# Editing a nanobody against a HicA-like toxin from Mycobacterium ostraviense

The starting design was a 124-residue nanobody (VHH) that met its target, a HicA-like toxin from Mycobacterium ostraviense, through CDR2, CDR3 and a short stretch of framework. All structures and effects on binding described here came from computation, not from experiment.

Target sequence: MPKRTEVIKKIEDAAKNNGITFTFKRHGGNHDIYDLDGTMIPIERHRNLDPGYAEMVYKQCQGKLGRGWWR

Starting nanobody: QVQLVESVGGLVQPGDSLRLSCAASGPNFDKYLIAWFRQVPGKEREFVSHISPDDYTFYADSVEGRFTISRDSAKRTVYLQMNTLAPEDTAAYYCAARTDLSGDLLDADGYDSWGQGTLVTVSS

Predicted complex (target, then binder):
Amino acid sequence: MPKRTEVIKKIEDAAKNNGITFTFKRHGGNHDIYDLDGTMIPIERHRNLDPGYAEMVYKQCQGKLGRGWWR
Amino acid sequence: QVQLVESVGGLVQPGDSLRLSCAASGPNFDKYLIAWFRQVPGKEREFVSHISPDDYTFYADSVEGRFTISRDSAKRTVYLQMNTLAPEDTAAYYCAARTDLSGDLLDADGYDSWGQGTLVTVSS
């Protein structure tokens, strides 16, 4: 199971490589909200993320990071 | 080409519960992310909750802990259980569907199919 920190770092690195920002926006209830160049990305706070959930998070980033960018 | 129909809403008192349903017709129900939005006249549609094809859920801060979204694939229906209703929950509630999960899932502009809306009134 991917760690939450690994998912966040993967998005951070890809955003950097694409010349766009990925920043923490706010704490929500059970999620933290990140801002990927104007796209709000909710990410659960659990230390380990279900692989299907992590993929859904990556898919939300596709408009900014490219189709299938996480593969 | 999914068609969405919300259940009849209602007039309730503060603290009451109400359950909305969103019945989907058409193919590929299991591929849709279904969301609820709500709208107060004169304001933009506000994200409430969504449920992904794999049953991952997310809630707006204003409703988390009080509202529960669920899906019954056999009935091709999504439910929104609204507990501890308050006057600020008064709005027209819309269900919406999308298949492309790229982009901002909280943004109404990303949803391709919409129900007609149903009014929920919580008296003040």
């Amino acid at each position: 199971m991917p760690k939450r920190t690994e998912v966040i770092k993967k998005i951070e690195d890809a955003a950097k490589n694409n010349g766009i920002t990925f920043t923490f926006k706010r704490h929500g209830g059970n999620h933290d909200i990140y801002d990927l160049d104007g796209t709000m990305i909710p990410i659960e706070r659990h230390r380990n993320l279900d692989p299907g959930y992590a993929e859904m998070v990556y898919k939300q980033c596709q408009g900014k990071l490219g189709r299938g960018w996480w593969r | 080409q999914v068609q969405l129909v919300e259940s009849v809403g209602g007039l309730v008192q503060p603290g009451d519960s109400l359950r909305l349903s969103c019945a989907a017709s058409g193919p590929n129900f299991d591929k849709y992310l279904i969301a609820w939005f709500r709208q107060v006249p004169g304001k933009e549609r506000e994200f409430v909750s969504h449920i992904s094809p794999d049953d991952y859920t997310f809630y707006a801060d204003s409703v988390e802990g009080r509202f529960t979204i669920s899906r019954d694939s056999a009935k091709r229906t999504v439910y929104l259980q609204m507990n501890t209703l308050a006057p600020e929950d008064t709005a027209a509630y819309y269900c919406a569907a999308r298949t492309d999960l790229s982009g901002d899932l909280l943004d109404a502009d990303g949803y391709d199919s919409w129900g007609q809306g149903t009014l929920v009134t919580v008296s003040s």

Residues are numbered sequentially along each chain, without an antibody numbering scheme.

In CDR2, Tyr56 lay against Gly52, Tyr53 and Met56 of a target helix, hydrogen bonding to the target's Asp50 and Tyr53 backbone. The binder's Ser52 also touched Met56, while its Phe58 covered the target's strand residues His31, Ile33 and Pro42. From the framework, Asp61 formed a salt bridge with the target's Arg26, and Glu64 hydrogen bonded to the target loop at Gly29 and Asn30. In CDR3, Gly103 and Leu105 met the target's Gln60, and Asp104 rested on the target's Thr39 and Met40.

Each round started from the best design so far and was compared with it.

## Round 1: p.Leu101Tyr

When p.Leu101Tyr was introduced, the predicted complex with the target was weaker. Leu101, in CDR3, had only grazed Met56, Lys59 and Gln60 on the target helix. Tyrosine settled against Met56 and Lys59, but the binder's Asp104 lost its packing on the target's Met40. The larger ring may have gained local contact at the expense of the rest of the loop. Leucine stayed.

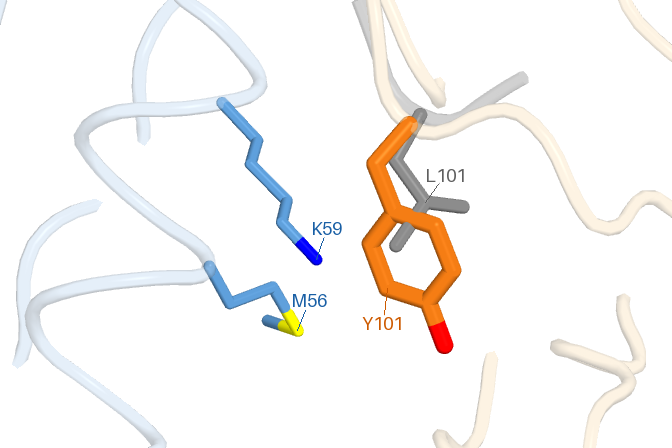
The p.Leu101Tyr edit beside the target's Met56 and Lys59, with the old side chain in gray, the new one in orange and target residues in blue. The close-ups each come from a single predicted structure, whose polar contacts are dashed; the description keeps to bonds found in a majority of the models.

## Round 2: p.Leu101Asn + p.Ser102Tyr + p.Leu105Tyr

With p.Leu101Asn + p.Ser102Tyr + p.Leu105Tyr in place, predicted binding fell sharply. The variant had no reliable placement on the target. Before, the binder's Leu101 and Ser102 had skimmed the target helix, and its Leu105 had leaned on the target's Gln60. Two new rings could have crowded CDR3 there, but the edits' effects could not be separated. None was kept.

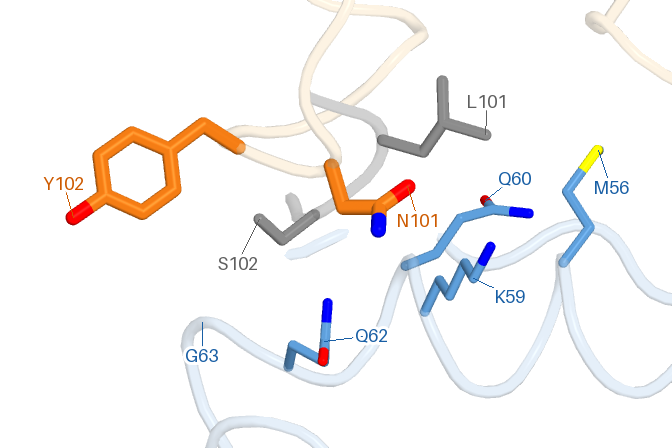
The p.Leu101Asn and p.Ser102Tyr edits, laid onto the earlier pose, with the target's Met56, Lys59, Gln60, Gln62 and Gly63.

## Round 3: p.Phe58Tyr + p.Leu101Tyr + p.Leu105Ser

Variant p.Phe58Tyr + p.Leu101Tyr + p.Leu105Ser showed a large loss in predicted affinity, and its position on the target was uncertain. Tyrosine at 101 had been unfavorable alone, though less severely. The other edits added a hydroxyl to the ring facing the target's His31, Ile33 and Pro42, and shortened the side chain on the target's Gln60. Either could have deepened the loss, and all three were dropped.

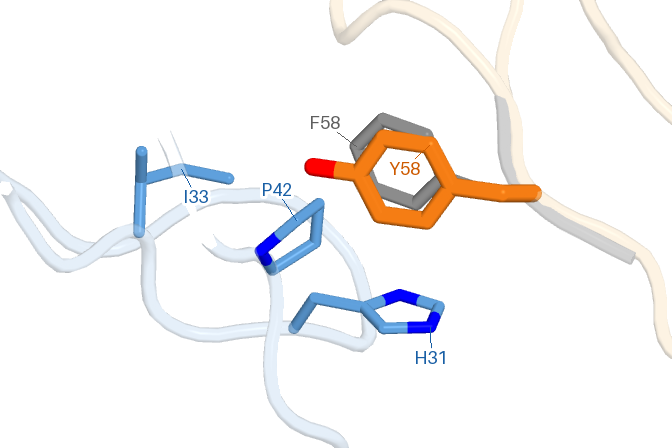
The p.Phe58Tyr edit, laid onto the earlier pose, with the target's His31, Ile33 and Pro42.

## Round 4: p.Asp109Lys

Introducing p.Asp109Lys into the binder raised its predicted affinity for the target. Neither aspartate nor lysine at this CDR3 position made a lasting target contact, so direct contacts did not explain the gain. Reversing the charge may have altered how the loop sat. The edit was carried forward, and in this design the binder's Ser102 hydrogen bonded to the target's Gln62.

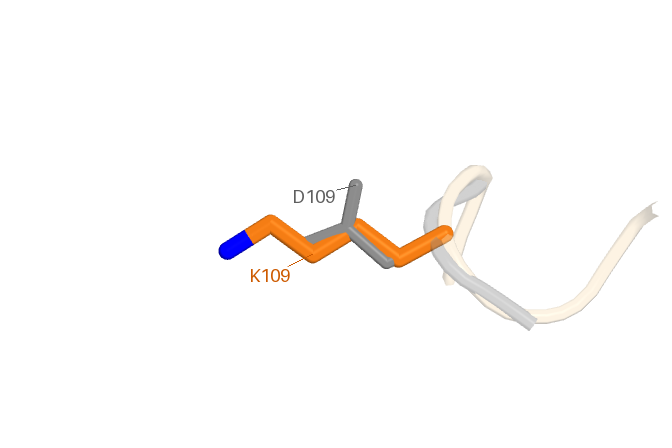
The p.Asp109Lys edit, with no target residue close enough to be drawn.

## Round 5: p.Thr57Arg + p.Phe58Glu + p.Ser102Arg

The computed verdict on p.Thr57Arg + p.Phe58Glu + p.Ser102Arg was greatly reduced binding. No dependable complex emerged. The binder's Thr57 had brushed the target's His31, its Phe58 had covered His31, Ile33 and Pro42, and its Ser102 had bonded to the target's Gln62. Glutamate is a poor chemical match for a largely nonpolar patch, but either arginine could also have contributed. The set was discarded.

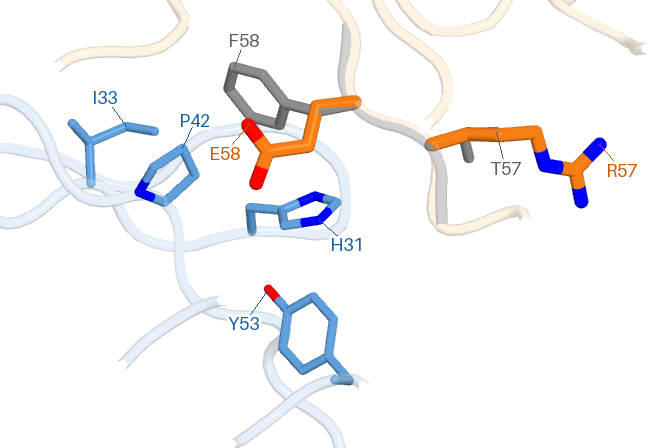
The p.Phe58Glu and p.Thr57Arg edits, laid onto the earlier pose, with the target's His31, Ile33, Pro42 and Tyr53.

## Round 6: p.Gly103Thr

When p.Gly103Thr was introduced, the modelled complex was far weaker and could not be positioned with confidence. The backbone of Gly103 had hydrogen bonded to the backbone of the target's Gln60. Glycine permits close approach and backbone angles that a branched residue resists, so threonine probably disturbed this part of CDR3. Glycine was retained.

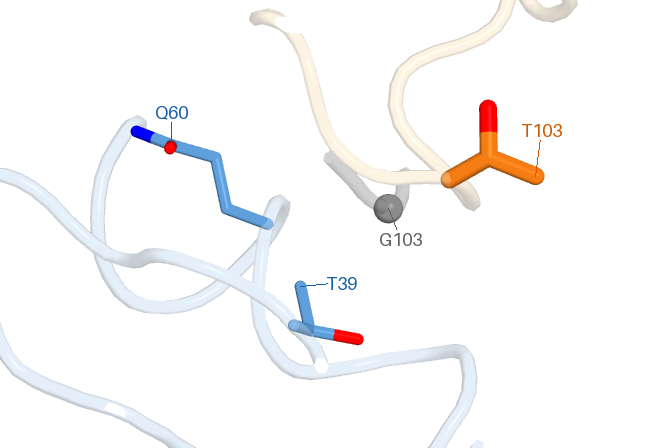
The p.Gly103Thr edit, laid onto the earlier pose, with the target's Thr39 and Gln60.

## Round 7: p.Leu101Thr

With p.Leu101Thr in place, computed binding fell. Threonine kept faint contact with the target's Lys59 and Gln60 but no longer reached Met56. Since the larger tyrosine had also lost ground, leucine's intermediate size and nonpolar surface seemed to suit this spot. The edit was not kept.

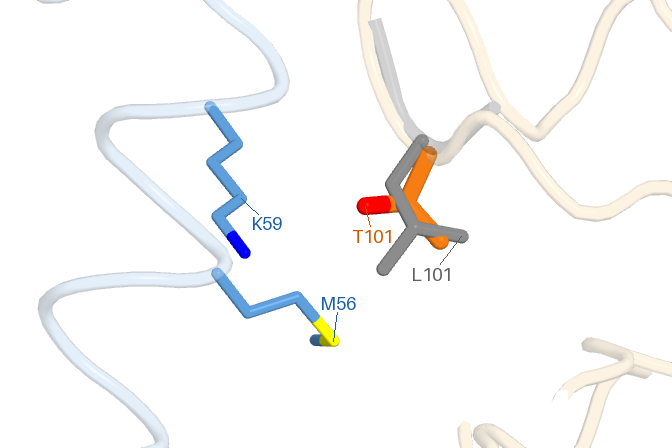
The p.Leu101Thr edit with the target's Met56 and Lys59.

## Round 8: p.Tyr56Leu

Variant p.Tyr56Leu suffered a large loss in predicted affinity, leaving no trustworthy binding geometry. The binder's tyrosine had both covered the target's Gly52, Tyr53 and Met56 and hydrogen bonded to Asp50 and the Tyr53 backbone. A helix glycine leaves room for a flat ring to lie close. Leucine has neither that ring nor a hydroxyl, which probably accounted for the loss. Tyrosine stayed.

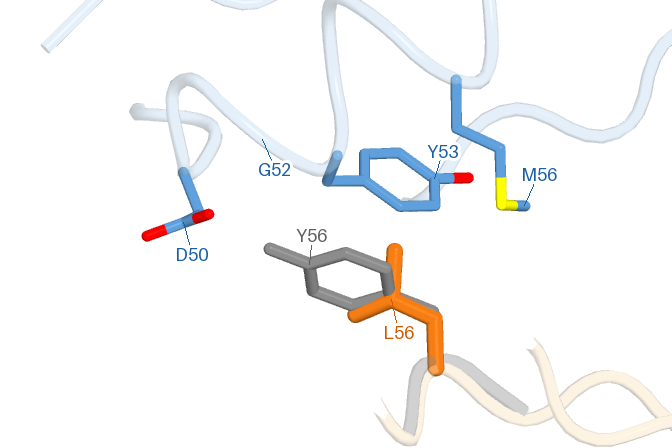
The p.Tyr56Leu edit, laid onto the earlier pose, with the target's Asp50, Gly52, Tyr53 and Met56.

## Round 9: p.Ser102Thr

Introducing p.Ser102Thr into the binder raised its expected affinity. Threonine preserved the hydrogen bond to the target's Gln62 and also packed against that residue. Nearby, the binder's Asp100 gained a salt bridge with the target's Arg67. The extra methyl group plausibly improved the fit while leaving the hydroxyl available. This became the best design so far.

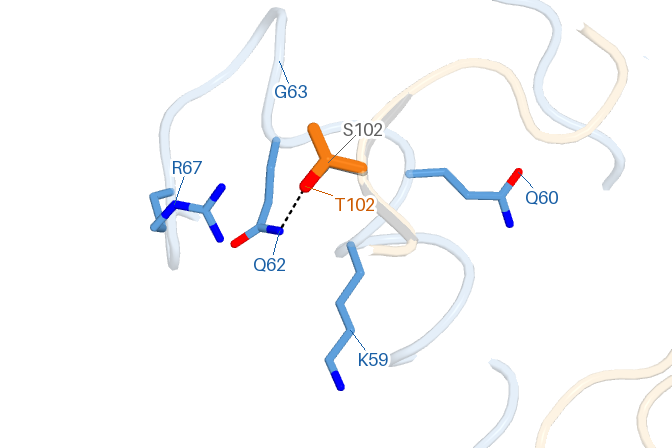
The p.Ser102Thr edit with the target's Lys59, Gln60, Gln62, Gly63 and Arg67.

## Round 10: p.Leu101Trp

The prediction for p.Leu101Trp was greatly reduced binding, with no convincing placement on the target. Leucine had made only light contact with the target's Met56, Lys59 and Gln60, which might have suggested space to fill. Yet tryptophan, like tyrosine, fared worse, suggesting that the loop could not comfortably hold a large ring against this helix. Leucine remained.

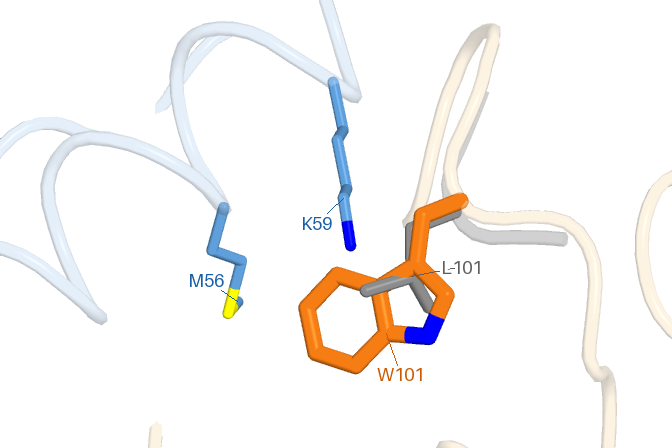
The p.Leu101Trp edit, laid onto the earlier pose, with the target's Met56 and Lys59.

## Round 11: p.Thr99Ser

When p.Thr99Ser was introduced, the predicted complex was about as tight as before. Neither residue at this CDR3 position held a steady target contact. The salt bridge from the binder's Asp100 to the target's Arg67 disappeared without evident cost, so that bridge may have contributed little to the gain in round 9. The edit was not adopted.

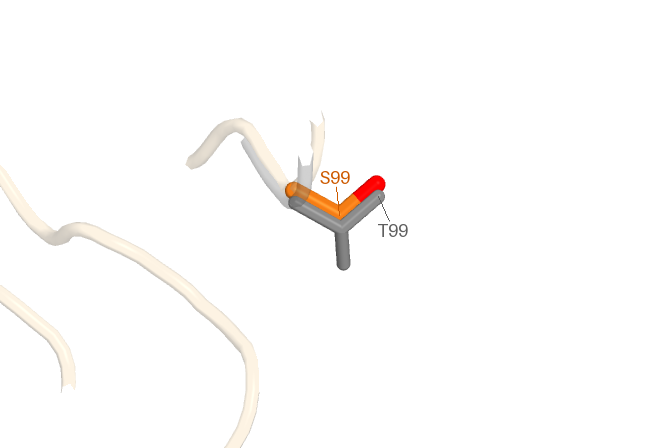
The p.Thr99Ser edit, with no target residue near enough to be drawn.

## Round 12: p.Ser52Thr + p.Thr102Ser + p.Ala108Pro

With p.Ser52Thr + p.Thr102Ser + p.Ala108Pro in place, predicted binding fell steeply. The binder's residue 52 still touched the target's Met56, and residue 108 still made no steady target contact. Serine at 102 kept the hydrogen bond to the target's Gln62 but gave up the packing.

Elsewhere, the binder's Tyr56 and Asp104 lost their packing on the target's Met56 and Met40, respectively, and its Asp100 lost the bridge to Arg67. Undoing round 9 probably explained part of the drop. Added bulk in CDR2 or a rigid proline in CDR3 could have done the rest. All three edits were left behind.

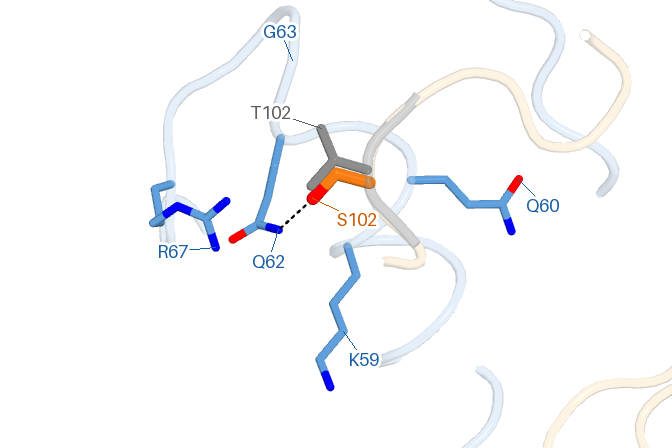
The p.Thr102Ser edit with the target's Lys59, Gln60, Gln62, Gly63 and Arg67.

## Round 13: p.Asp30Ser

Variant p.Asp30Ser showed essentially no change in computed affinity. This CDR1 position had no persistent target contact before or after, consistent with its charge mattering little. The best design so far kept aspartate.

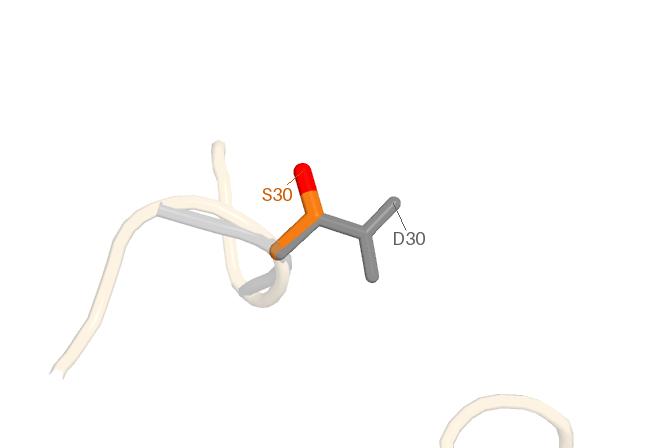
The p.Asp30Ser edit, with no target residue close enough to appear.

## Round 14: p.Tyr56Ile

Introducing p.Tyr56Ile into the binder greatly lowered its predicted affinity, and the binding geometry became unreliable. Like leucine, isoleucine offered no flat face for the target's Gly52, Tyr53 and Met56, and no side-chain hydrogen bond for Asp50. Hydrophobicity alone was apparently insufficient, and tyrosine stayed.

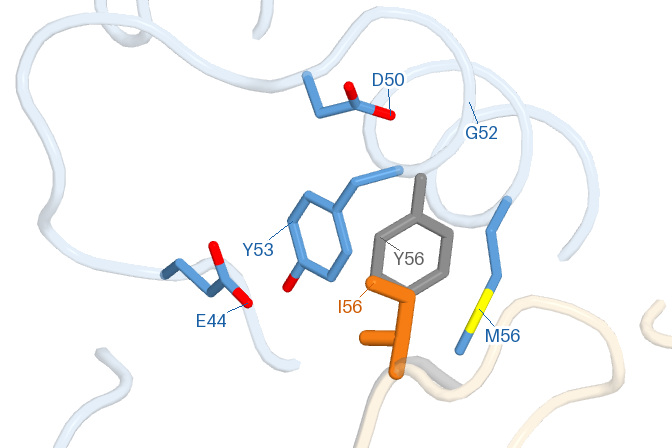
The p.Tyr56Ile edit, laid onto the earlier pose, with the target's Glu44, Asp50, Gly52, Tyr53 and Met56.

## Round 15: p.Leu33Gln + p.Phe58Leu + p.Leu105Glu

The modelled verdict on p.Leu33Gln + p.Phe58Leu + p.Leu105Glu was much reduced binding. No credible complex was obtained. Leu33 in CDR1 had grazed the target's Met56, while the binder's Phe58 and Leu105 had rested on the target's strand patch and Gln60, respectively. Making two leucines polar and removing a ring probably eroded the packing, though no single edit could be blamed. None was carried forward.

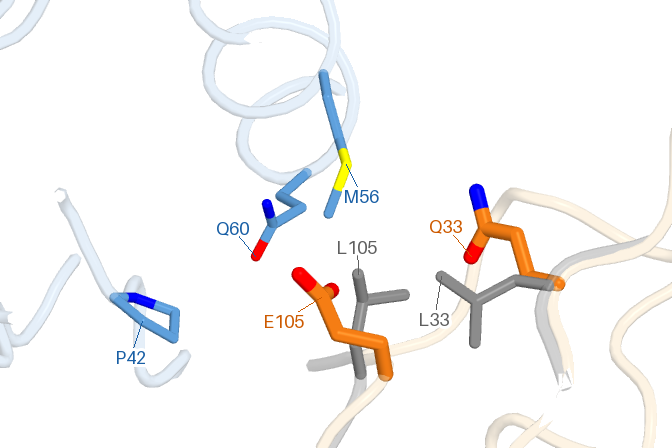
The p.Leu105Glu and p.Leu33Gln edits, laid onto the earlier pose, with the target's Pro42, Met56 and Gln60.

## Round 16: p.Tyr56Asp

When p.Tyr56Asp was introduced, the computed complex was far weaker, with no well-defined placement. Aspartate removed the ring that had covered the target helix and would have put a negative charge near the target's Asp50. Since the uncharged replacements had also fared badly, losing tyrosine's shape and hydroxyl was the likelier common cause. The edit was dropped.

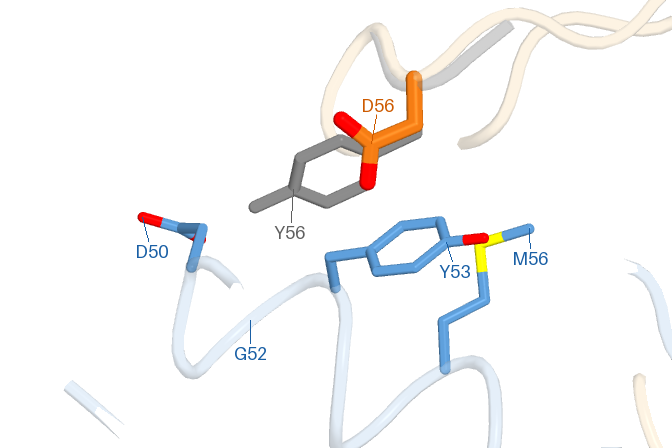
The p.Tyr56Asp edit, laid onto the earlier pose, with the target's Asp50, Gly52, Tyr53 and Met56.

## Round 17: p.Asn28Thr + p.Asp54Glu + p.Thr57Phe

With p.Asn28Thr + p.Asp54Glu + p.Thr57Phe in place, predicted binding rose. Position 28 in CDR1 and position 54 in CDR2 had no steady target contact before or after. Phenylalanine at 57 only brushed the target's His31, as threonine had. The contacts did not explain the gain, and no edit could be credited individually. All three were kept.

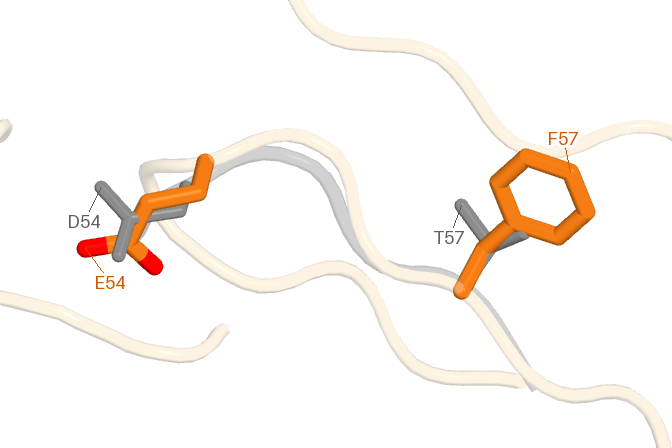
The p.Thr57Phe and p.Asp54Glu edits, with no target residue close enough to be drawn.

## The resulting design

The best design overall carried p.Asn28Thr + p.Asp54Glu + p.Thr57Phe + p.Ser102Thr + p.Asp109Lys. It was predicted to bind far better than the start, with a confidently modelled interface.

Final nanobody: QVQLVESVGGLVQPGDSLRLSCAASGPTFDKYLIAWFRQVPGKEREFVSHISPEDYFFYADSVEGRFTISRDSAKRTVYLQMNTLAPEDTAAYYCAARTDLTGDLLDAKGYDSWGQGTLVTVSS

Its Tyr56 still hydrogen bonded to the target's Tyr53 backbone but now packed against Asp50 instead of bonding to it. In CDR3, Thr102 hydrogen bonded to the target's Gln62 and Arg67, while Leu101 and Leu106 rested on the target's Lys59 and Pro42, respectively.

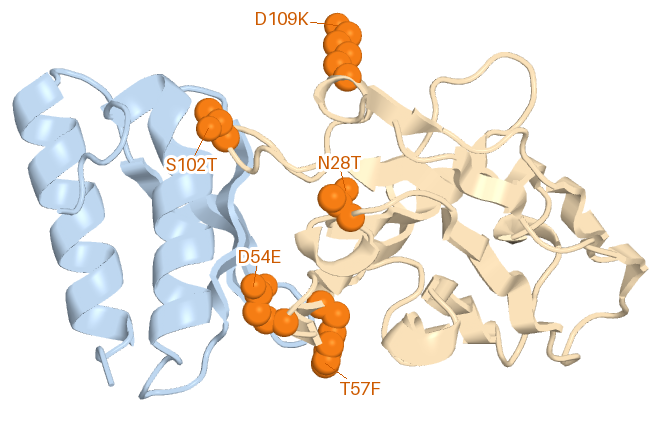
The whole final complex, with the target in pale blue, the binder in pale orange and side chains that differ from the start as orange spheres.

## What this target wants from a binder

The predictions favored tyrosine at binder position 56, lying on the target helix at Gly52, Tyr53 and Met56. Against Lys59, Gln60 and Gln62 of that helix, they favored a compact CDR3: leucine at 101, glycine at 103 for the backbone hydrogen bond, and threonine at 102 for both polar contact and packing.

The binder's Phe58, on the target's His31, Ile33 and Pro42, and its Leu105, on Gln60, also looked worth preserving, although they were only changed alongside other residues. The binder's Asp61, Glu64 and Asp104 supplied polar contacts to the target's Arg26, Gly29–Asn30 loop and Met40 backbone, respectively, but were never varied. Lysine at 109 and the combination of Thr28, Glu54 and Phe57 were favored for reasons the contacts did not reveal.

The predictions argued against aliphatic or acidic replacements at binder position 56, large rings or a small polar residue at 101, and a branched side chain at 103.